User: How can a small protein grip a mostly helical surface where alanines and greasy side chains lie among charged ones? The target is a MarR family transcriptional regulator from Paludibacterium, and the binder is an 89-residue minibinder.

Target sequence: MSSQYERFSEALIHLLKNWRSALDTRFRPFGLSQARWHVLLKLLRANQMLAQCDLALRVGIEPASLVRLLDALEREGLVRREADPQDRRAKRVSLTDAGHALALELAAIADVMRTELLANVSPEALTQTIEVLELLERQAASLQERDAGHND

Starting binder: MSERERRLEEFRRMFELFRARSREFRRIFRRKARERGQDYKDDPELRRAKKRLLRAYLRFLEAIRLLYRDDPPPEFREEKEEIERRLRR

Folding the sequences together gives this model.
């Protein structure tokens, strides 16, 4: 009984680590660190200009670290930054046409990897797995809320 | 060759076509950036290359959709619509 729960935790950790490593390997020819390709994919999915603070939150990094990443991406012609029309001190970010093309290729590589990963998983098993993962995600969020409320 | 194997082969083929178009676009972009600095926004060659890339991406999306024929992810429609909007620009 308890060993099955430990196997679940180990399997989850190993899957995430191996998935990330596989993505990093395939993205290496583009010269992109994990932080940089993560930013590009978040901007692709947003499909609009985002405030830099919102982007930092979506990527899960400090705003100062994001500024340095955006400086590099802007020098490469992959993103553009503009002053927010509603607040001149705020910056908004979007992909350039070149950044959009690169982000699409990164997304396509990830799609291929998911197809390969799931190749021998039946549609029924995949549906059940998704339902379980979504349940666990909600329960994990609830645990965080209890911990945060406890530390009031 | 099973139907699933045919769909997987087409998916791989469309992926490589899209990657070829993406490499072509990046090559043209780098050249234009060197020649014109930042004044390449409305360049006709670059615009045509971007359209070829986007068309290849739509074919790639369709190949993915066919792999998931019975249960395609809902975001496929939204992504397809966005690419189609960009093609009209």
């Amino acid at each position: 009984m308890s060993s099955q729960y430990e196997r679940f935790s180990e399997a989850l950790i190993h899957l995430l680590k191996n998935w990330r490593s596989a993505l990093d390997t395939r993205f290496r020819p583009f010269g992109l660190s994990q932080a940089r390709w993560h930013v590009l994919l978040k901007l692709l999915r947003a499909n609009q200009m985002l405030a830099q603070c919102d982007l930092a939150l979506r990527v899960g990094i400090e705003p100062a670290s994001l500024v340095r990443l955006l400086d590099a991406l802007e020098r490469e012609g992959l993103v553009r930054r503009e002053a927010d029309p509603q607040d001149r001190r705020a910056k908004r970010v979007s992909l350039t046409d070149a950044g959009h093309a690169l982000a699409l290729e990164l997304a396509a590589i990830a799609d291929v990897m998911r197809t390969e990963l799931l190749a021998n998983v039946s549609p029924e098993a995949l549906t059940q797995t998704i339902e379980v993962l979504e349940l666990l995600e909600r329960q994990a969020a609830s645990l965080q809320e209890r911990d945060a409320g406890h530390n009031d | 060759m099973s139907e699933r194997e045919r769909r997987l082969e087409e998916f791989r083929r469309m992926f490589e076509l899209f990657r070829a178009r993406s490499r072509e676009f990046r090559r043209i972009f780098r050249r234009k950036a060197r020649e014109r600095g930042q004044d390449y926004k409305d360049d006709p060659e670059l615009r045509r290359a971007k359209k070829r890339l986007l068309r290849a991406y739509l074919r790639f999306l369709e190949a993915i959709r066919l792999l998931y024929r019975d249960d395609p992810p809902p975001e496929f429609r939204e992504e397809k619509e966005e690419i189609e909007r960009r093609l009209r620009r």

Reply: It has to cover the nonpolar patches while leaving nearby polar groups with partners or access to water. The starting binder sets its first, third and fourth helices against this surface. All structures and outcomes here are computed, so real binding may differ. Each round tests one replacement against the parent sequence, the best design up to that point.

User: What does L54->K do in the binder's third helix?

Reply: Computed binding goes down sharply. Leucine only grazes the target's H100 and L104, and lysine makes no lasting contact. The binder shifts, and its F11, F15 and F18 lose packing on the target's T115, V112 and A108, although new contacts form elsewhere. A charge here may disturb how the helices sit.

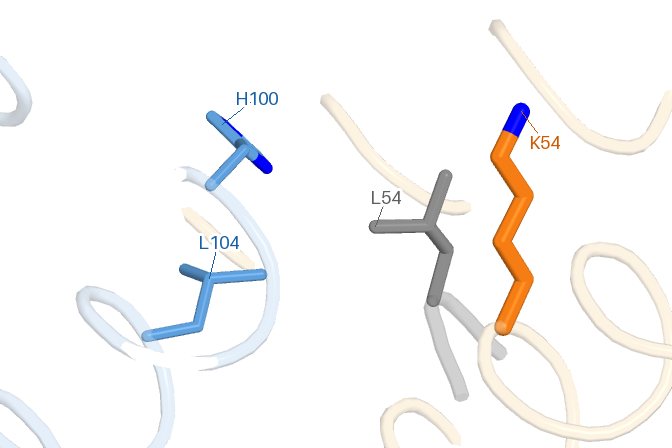
L54->K beside the target's H100 and L104, with the old side chain gray, the new one orange and target residues blue. Each close-up shows one of several predicted models, with close polar atoms joined by dashes; some don't hold up in repeat predictions, and the text doesn't count them.

User: And R19->K, in the first helix?

Reply: It scores below the parent sequence. Arginine packs against the target's E105 and forms a salt bridge with it, whereas lysine hardly reaches it. The binder's K50 also loses its salt bridge to the target's D97. Keeping the charge is apparently not enough, perhaps because arginine's longer reach and broad tip suit E105.

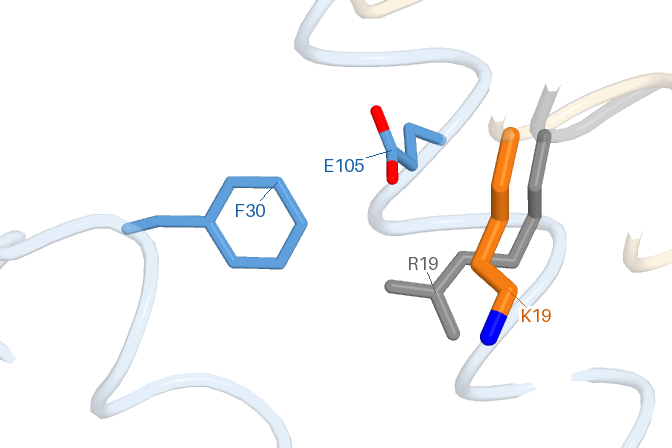
R19->K with the target's F30 and E105.

User: What happens with Y57->N in the third helix?

Reply: The design scores far below the parent sequence. Tyrosine rests on the target's L104, and with asparagine the complex has no reliable predicted arrangement. A small polar amide is probably a poor substitute for a ring covering that leucine.

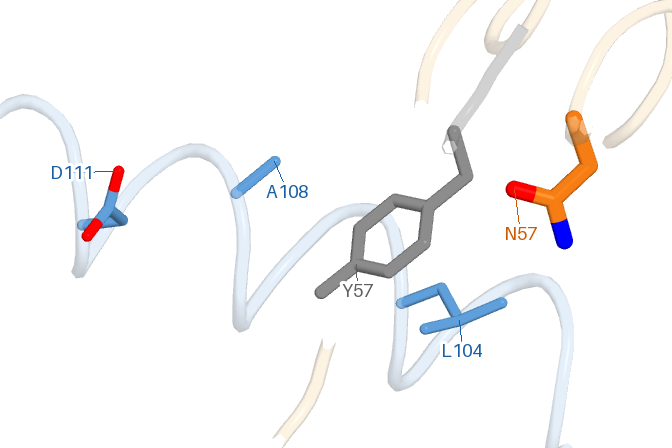
Y57->N with the target's L104, A108 and D111.

User: How does R86->E fare in the fourth helix?

Reply: Computed binding goes down a long way. Arginine lies against the target's H100, while glutamate finds no stable partner. The binder's K50 also loses its hydrogen bond to the backbone of the target's D97. A shorter, negative side chain plausibly fits badly near that aspartate.

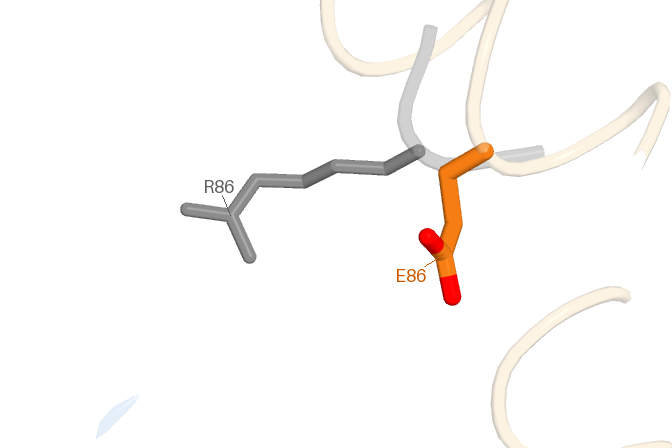
R86->E with the old binder overlaid on the new pose, and no target residue near enough to draw.

User: What about L54->A?

Reply: This scores well below the parent sequence. Alanine gives up leucine's light touch on the target's H100 and L104, the binder moves, and its F11 comes off the target's T115. Since alanine is uncharged, charge alone cannot explain this position. Leucine's bulk may help support the binding face.

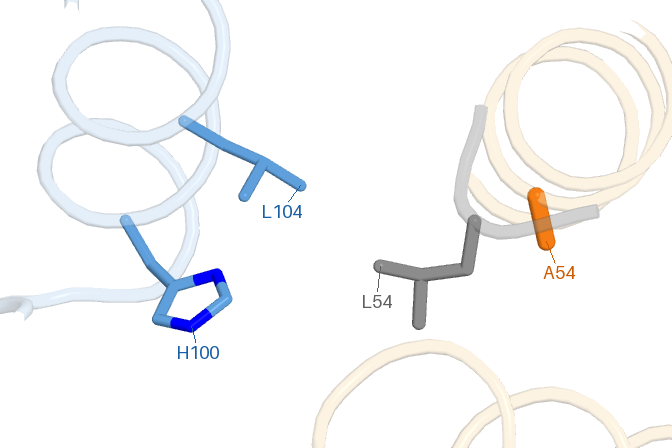
L54->A with the target's H100 and L104.

User: What comes of F60->K in the third helix?

Reply: Computed binding holds about level. Lysine packs on the target's A108, as phenylalanine does, and adds a salt bridge to the target's D111. Its carbon chain seems able to stand in for the ring, but the new charge pair brings no net gain, so F60 stays.

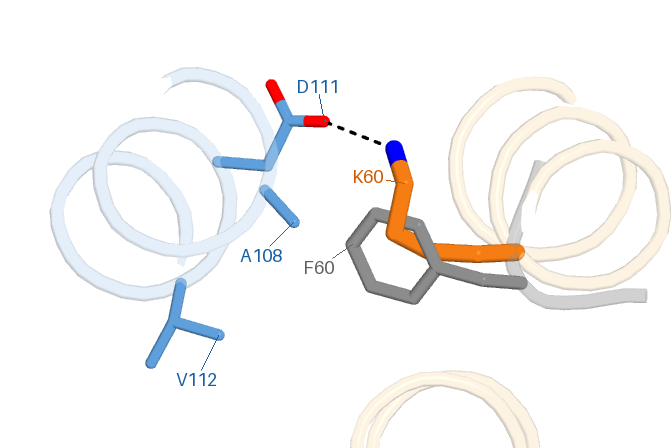
F60->K with the target's A108, D111 and V112.

User: And F11->Y in the first helix?

Reply: Computed binding goes up. Tyrosine keeps phenylalanine's packing on the target's V112 and T115, and adds hydrogen bonds to D111, T115 and the backbone of D111 and V112. The rings differ only by a hydroxyl, which likely satisfies polar groups beside the nonpolar patch. Y11 joins the parent sequence.

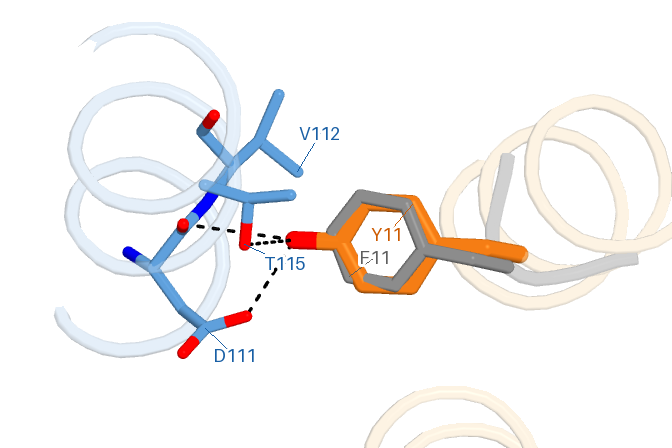
F11->Y with the target's D111, V112 and T115.

User: What does R12->V do next door?

Reply: It scores far below the new parent sequence. Neither side chain has a lasting contact with the target, yet the binder's Y11 loses its hydrogen bonds to the target's D111 and V112. The effect looks indirect: valine branches close to the backbone and suits helices poorly, so it may unsettle the stretch that positions Y11.

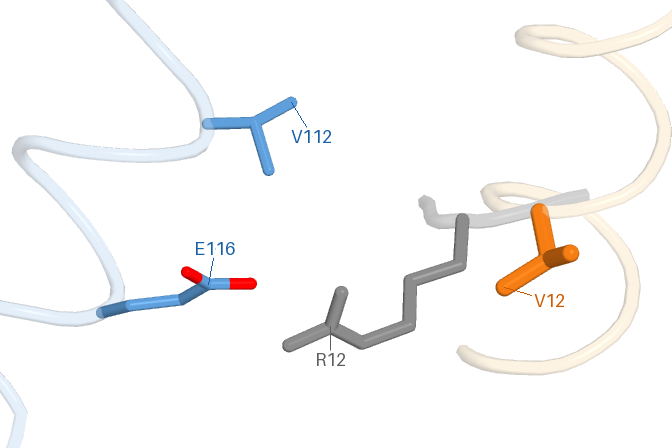
R12->V with the target's V112 and E116.

User: How about K50->Y in the third helix?

Reply: This one scores above the parent sequence. Lysine forms a salt bridge with the target's D97, hydrogen bonds to its backbone and to H100, and packs on A101. Tyrosine trades the polar links to D97 for packing against it, while still bonding to H100 and covering A101. Elsewhere, the binder's R19 gains contact with the target's I109, and its I64 loses packing on D111. A broad ring with a polar tip seems worth more here than the charge pair. Y50 is carried forward alongside Y11.

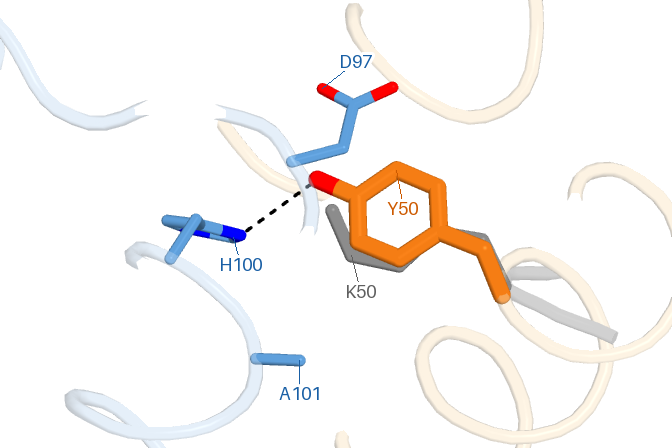
K50->Y with the target's D97, H100 and A101.

User: What if that position then goes Y50->F?

Reply: Computed binding goes down. Phenylalanine packs on the target's D97, H100 and A101 but cannot hydrogen bond to H100. The binder's R89 also loses a salt bridge to D97, and its E82 a hydrogen bond to the target's N47. Only the hydroxyl is removed, which suggests it is part of what makes tyrosine fit. Y50 stays.

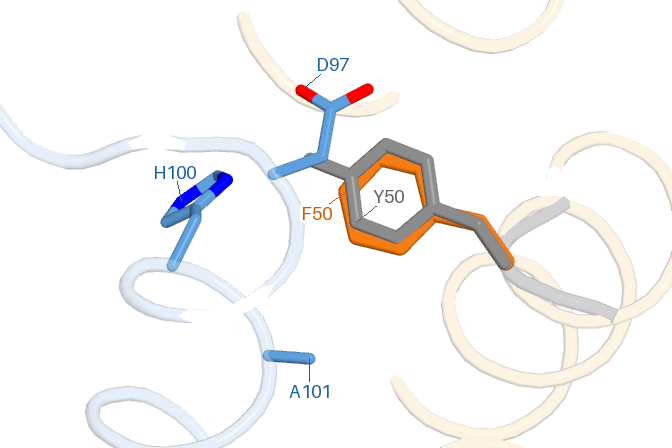
Y50->F with the target's D97, H100 and A101.

User: What is the effect of L8->F in the first helix?

Reply: The design scores about even with the parent sequence. Phenylalanine packs on the target's T115, which leucine merely brushes, but the binder's Y68 loses its hydrogen bond to that threonine. The changes may offset each other, and L8 is kept.

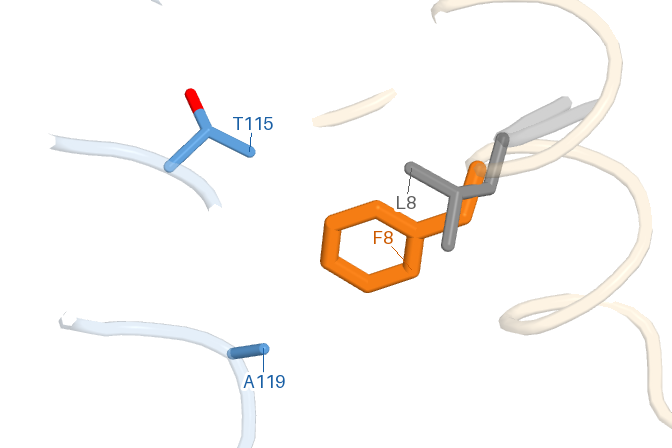
L8->F with the target's T115 and A119.

User: What does L54->R give?

Reply: A large drop puts it well below the parent sequence. Leucine's slight contact with the target's H100 and L104 gives way to a complex that cannot be placed with confidence. Like lysine, arginine may bring a long, charged side chain into a space suited to a compact, nonpolar one.

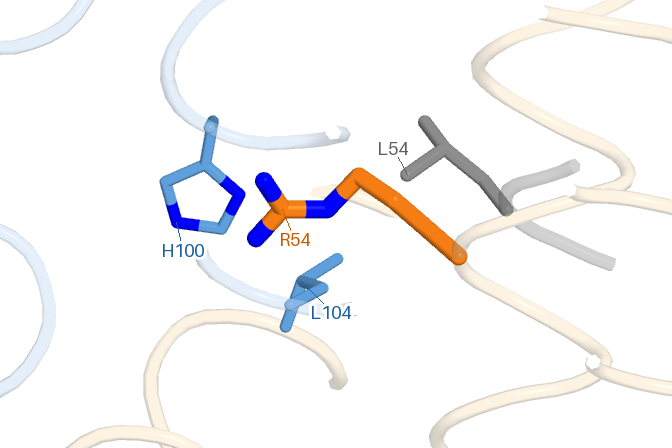
L54->R with the target's H100 and L104.

User: And L54->F?

Reply: Computed binding goes down steeply. Phenylalanine packs more fully than leucine on the target's H100 and L104, but the binder's distant Y11 loses its hydrogen bonds to the target's D111 and V112. The ring may wedge the surfaces out of alignment. With smaller, charged and aromatic replacements all scoring much lower, leucine's particular size and shape appear to matter.

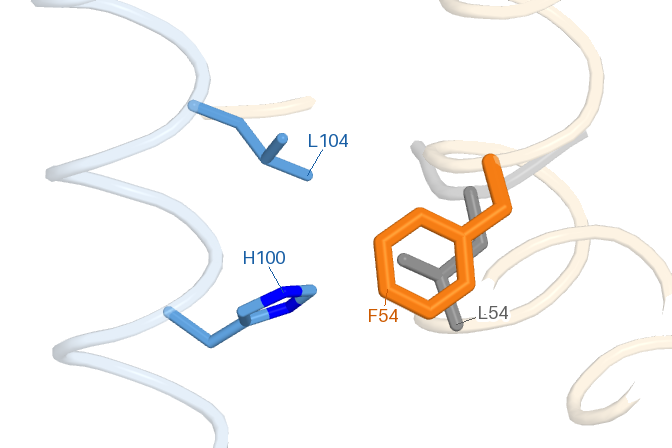
L54->F with the target's H100 and L104.

User: How does I64->L do in the third helix?

Reply: Computed binding is essentially unchanged. Leucine packs on the target's D111, which isoleucine only skims, while the binder's E82 loses its hydrogen bond to the target's N47. Nonpolar contact with an aspartate probably offers little, and I64 remains.

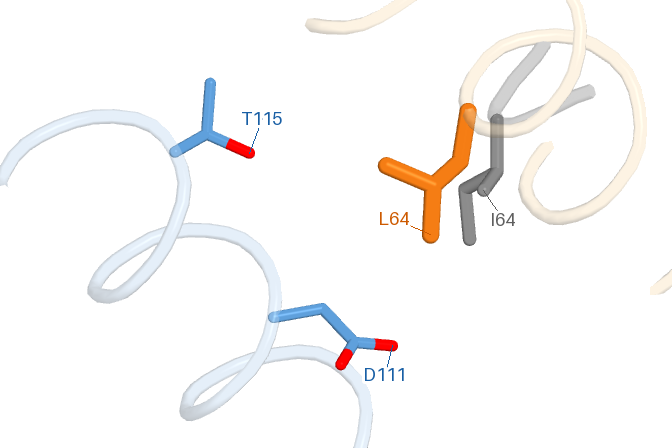
I64->L with the target's D111 and T115.

User: What about F29->L in the first helix?

Reply: It scores on a par with the parent sequence. Phenylalanine packs on the target's A98, and leucine scarcely meets it. The binder's I64 gains packing on the target's D111, and the bond from the binder's E82 to the target's N47 again disappears. Close cover of A98 by this position seems dispensable, though F29 is retained.

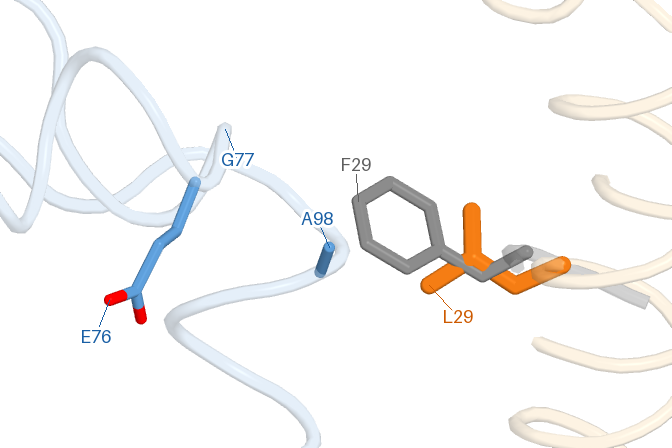
F29->L with the target's E76, G77 and A98.

User: And Y68->K in the third helix?

Reply: Computed binding stays much the same. A hydrogen bond to the target's T115 is exchanged for a salt bridge to its D111, and the binder's E82 loses its bond to the target's N47. One polar link appears about as useful as the other, so Y68 stays.

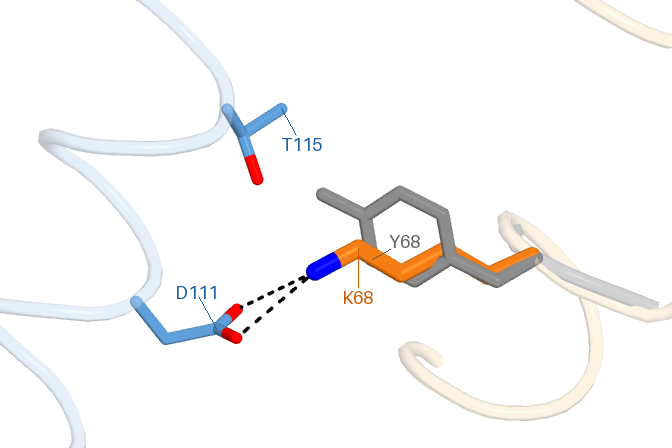
Y68->K with the target's D111 and T115.

User: Which design comes out best overall?

Reply: The one carrying F11->Y and K50->Y. Each raises computed binding in its own round, and together they score far above the start, with a confidently predicted interface.

Final binder: MSERERRLEEYRRMFELFRARSREFRRIFRRKARERGQDYKDDPELRRAYKRLLRAYLRFLEAIRLLYRDDPPPEFREEKEEIERRLRR

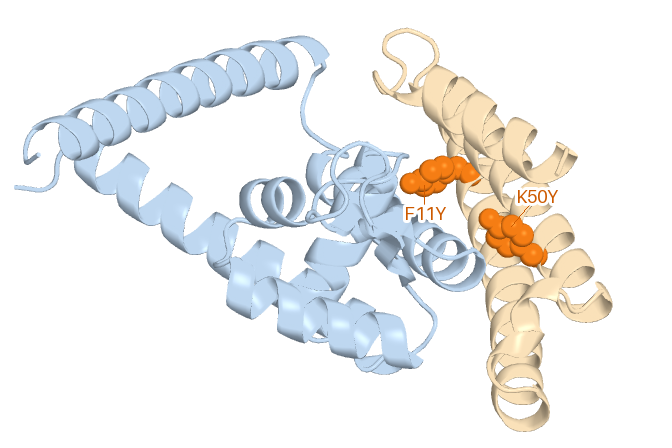
The whole final complex, with the target pale blue, the binder pale orange and side chains that differ from the start as orange spheres.

User: So what does this target want from a binder?

Reply: The predictions favor nonpolar cover along the target's A101, L104, A108, I109 and V112, with polar partners at either end. The binder's F15, F18, F25, L53, Y57, F60 and I83 supply much of that cover. Of these, only 57 and 60 are tested: 57 does far better with tyrosine than asparagine, while 60 tolerates lysine.

At the ends, the predictions favor rings that can also hydrogen bond: the binder's Y11 against the target's D111, V112 and T115, and its Y50 against D97, H100 and A101. They also favor arginine at binder position 19, facing the target's E105, and at 86, beside the target's D97 and H100. The binder's L54 and R12 are worth keeping despite little or no direct contact, probably for the support they give.

The changes to avoid in the binder are lysine at 19, asparagine at 57, glutamate at 86, valine at 12, loss of either terminal tyrosine's hydroxyl, and a smaller, charged or aromatic side chain at 54. Binder positions 8, 29, 64 and 68 tolerate the replacements tried, but an extra contact or salt bridge does not by itself raise predicted binding.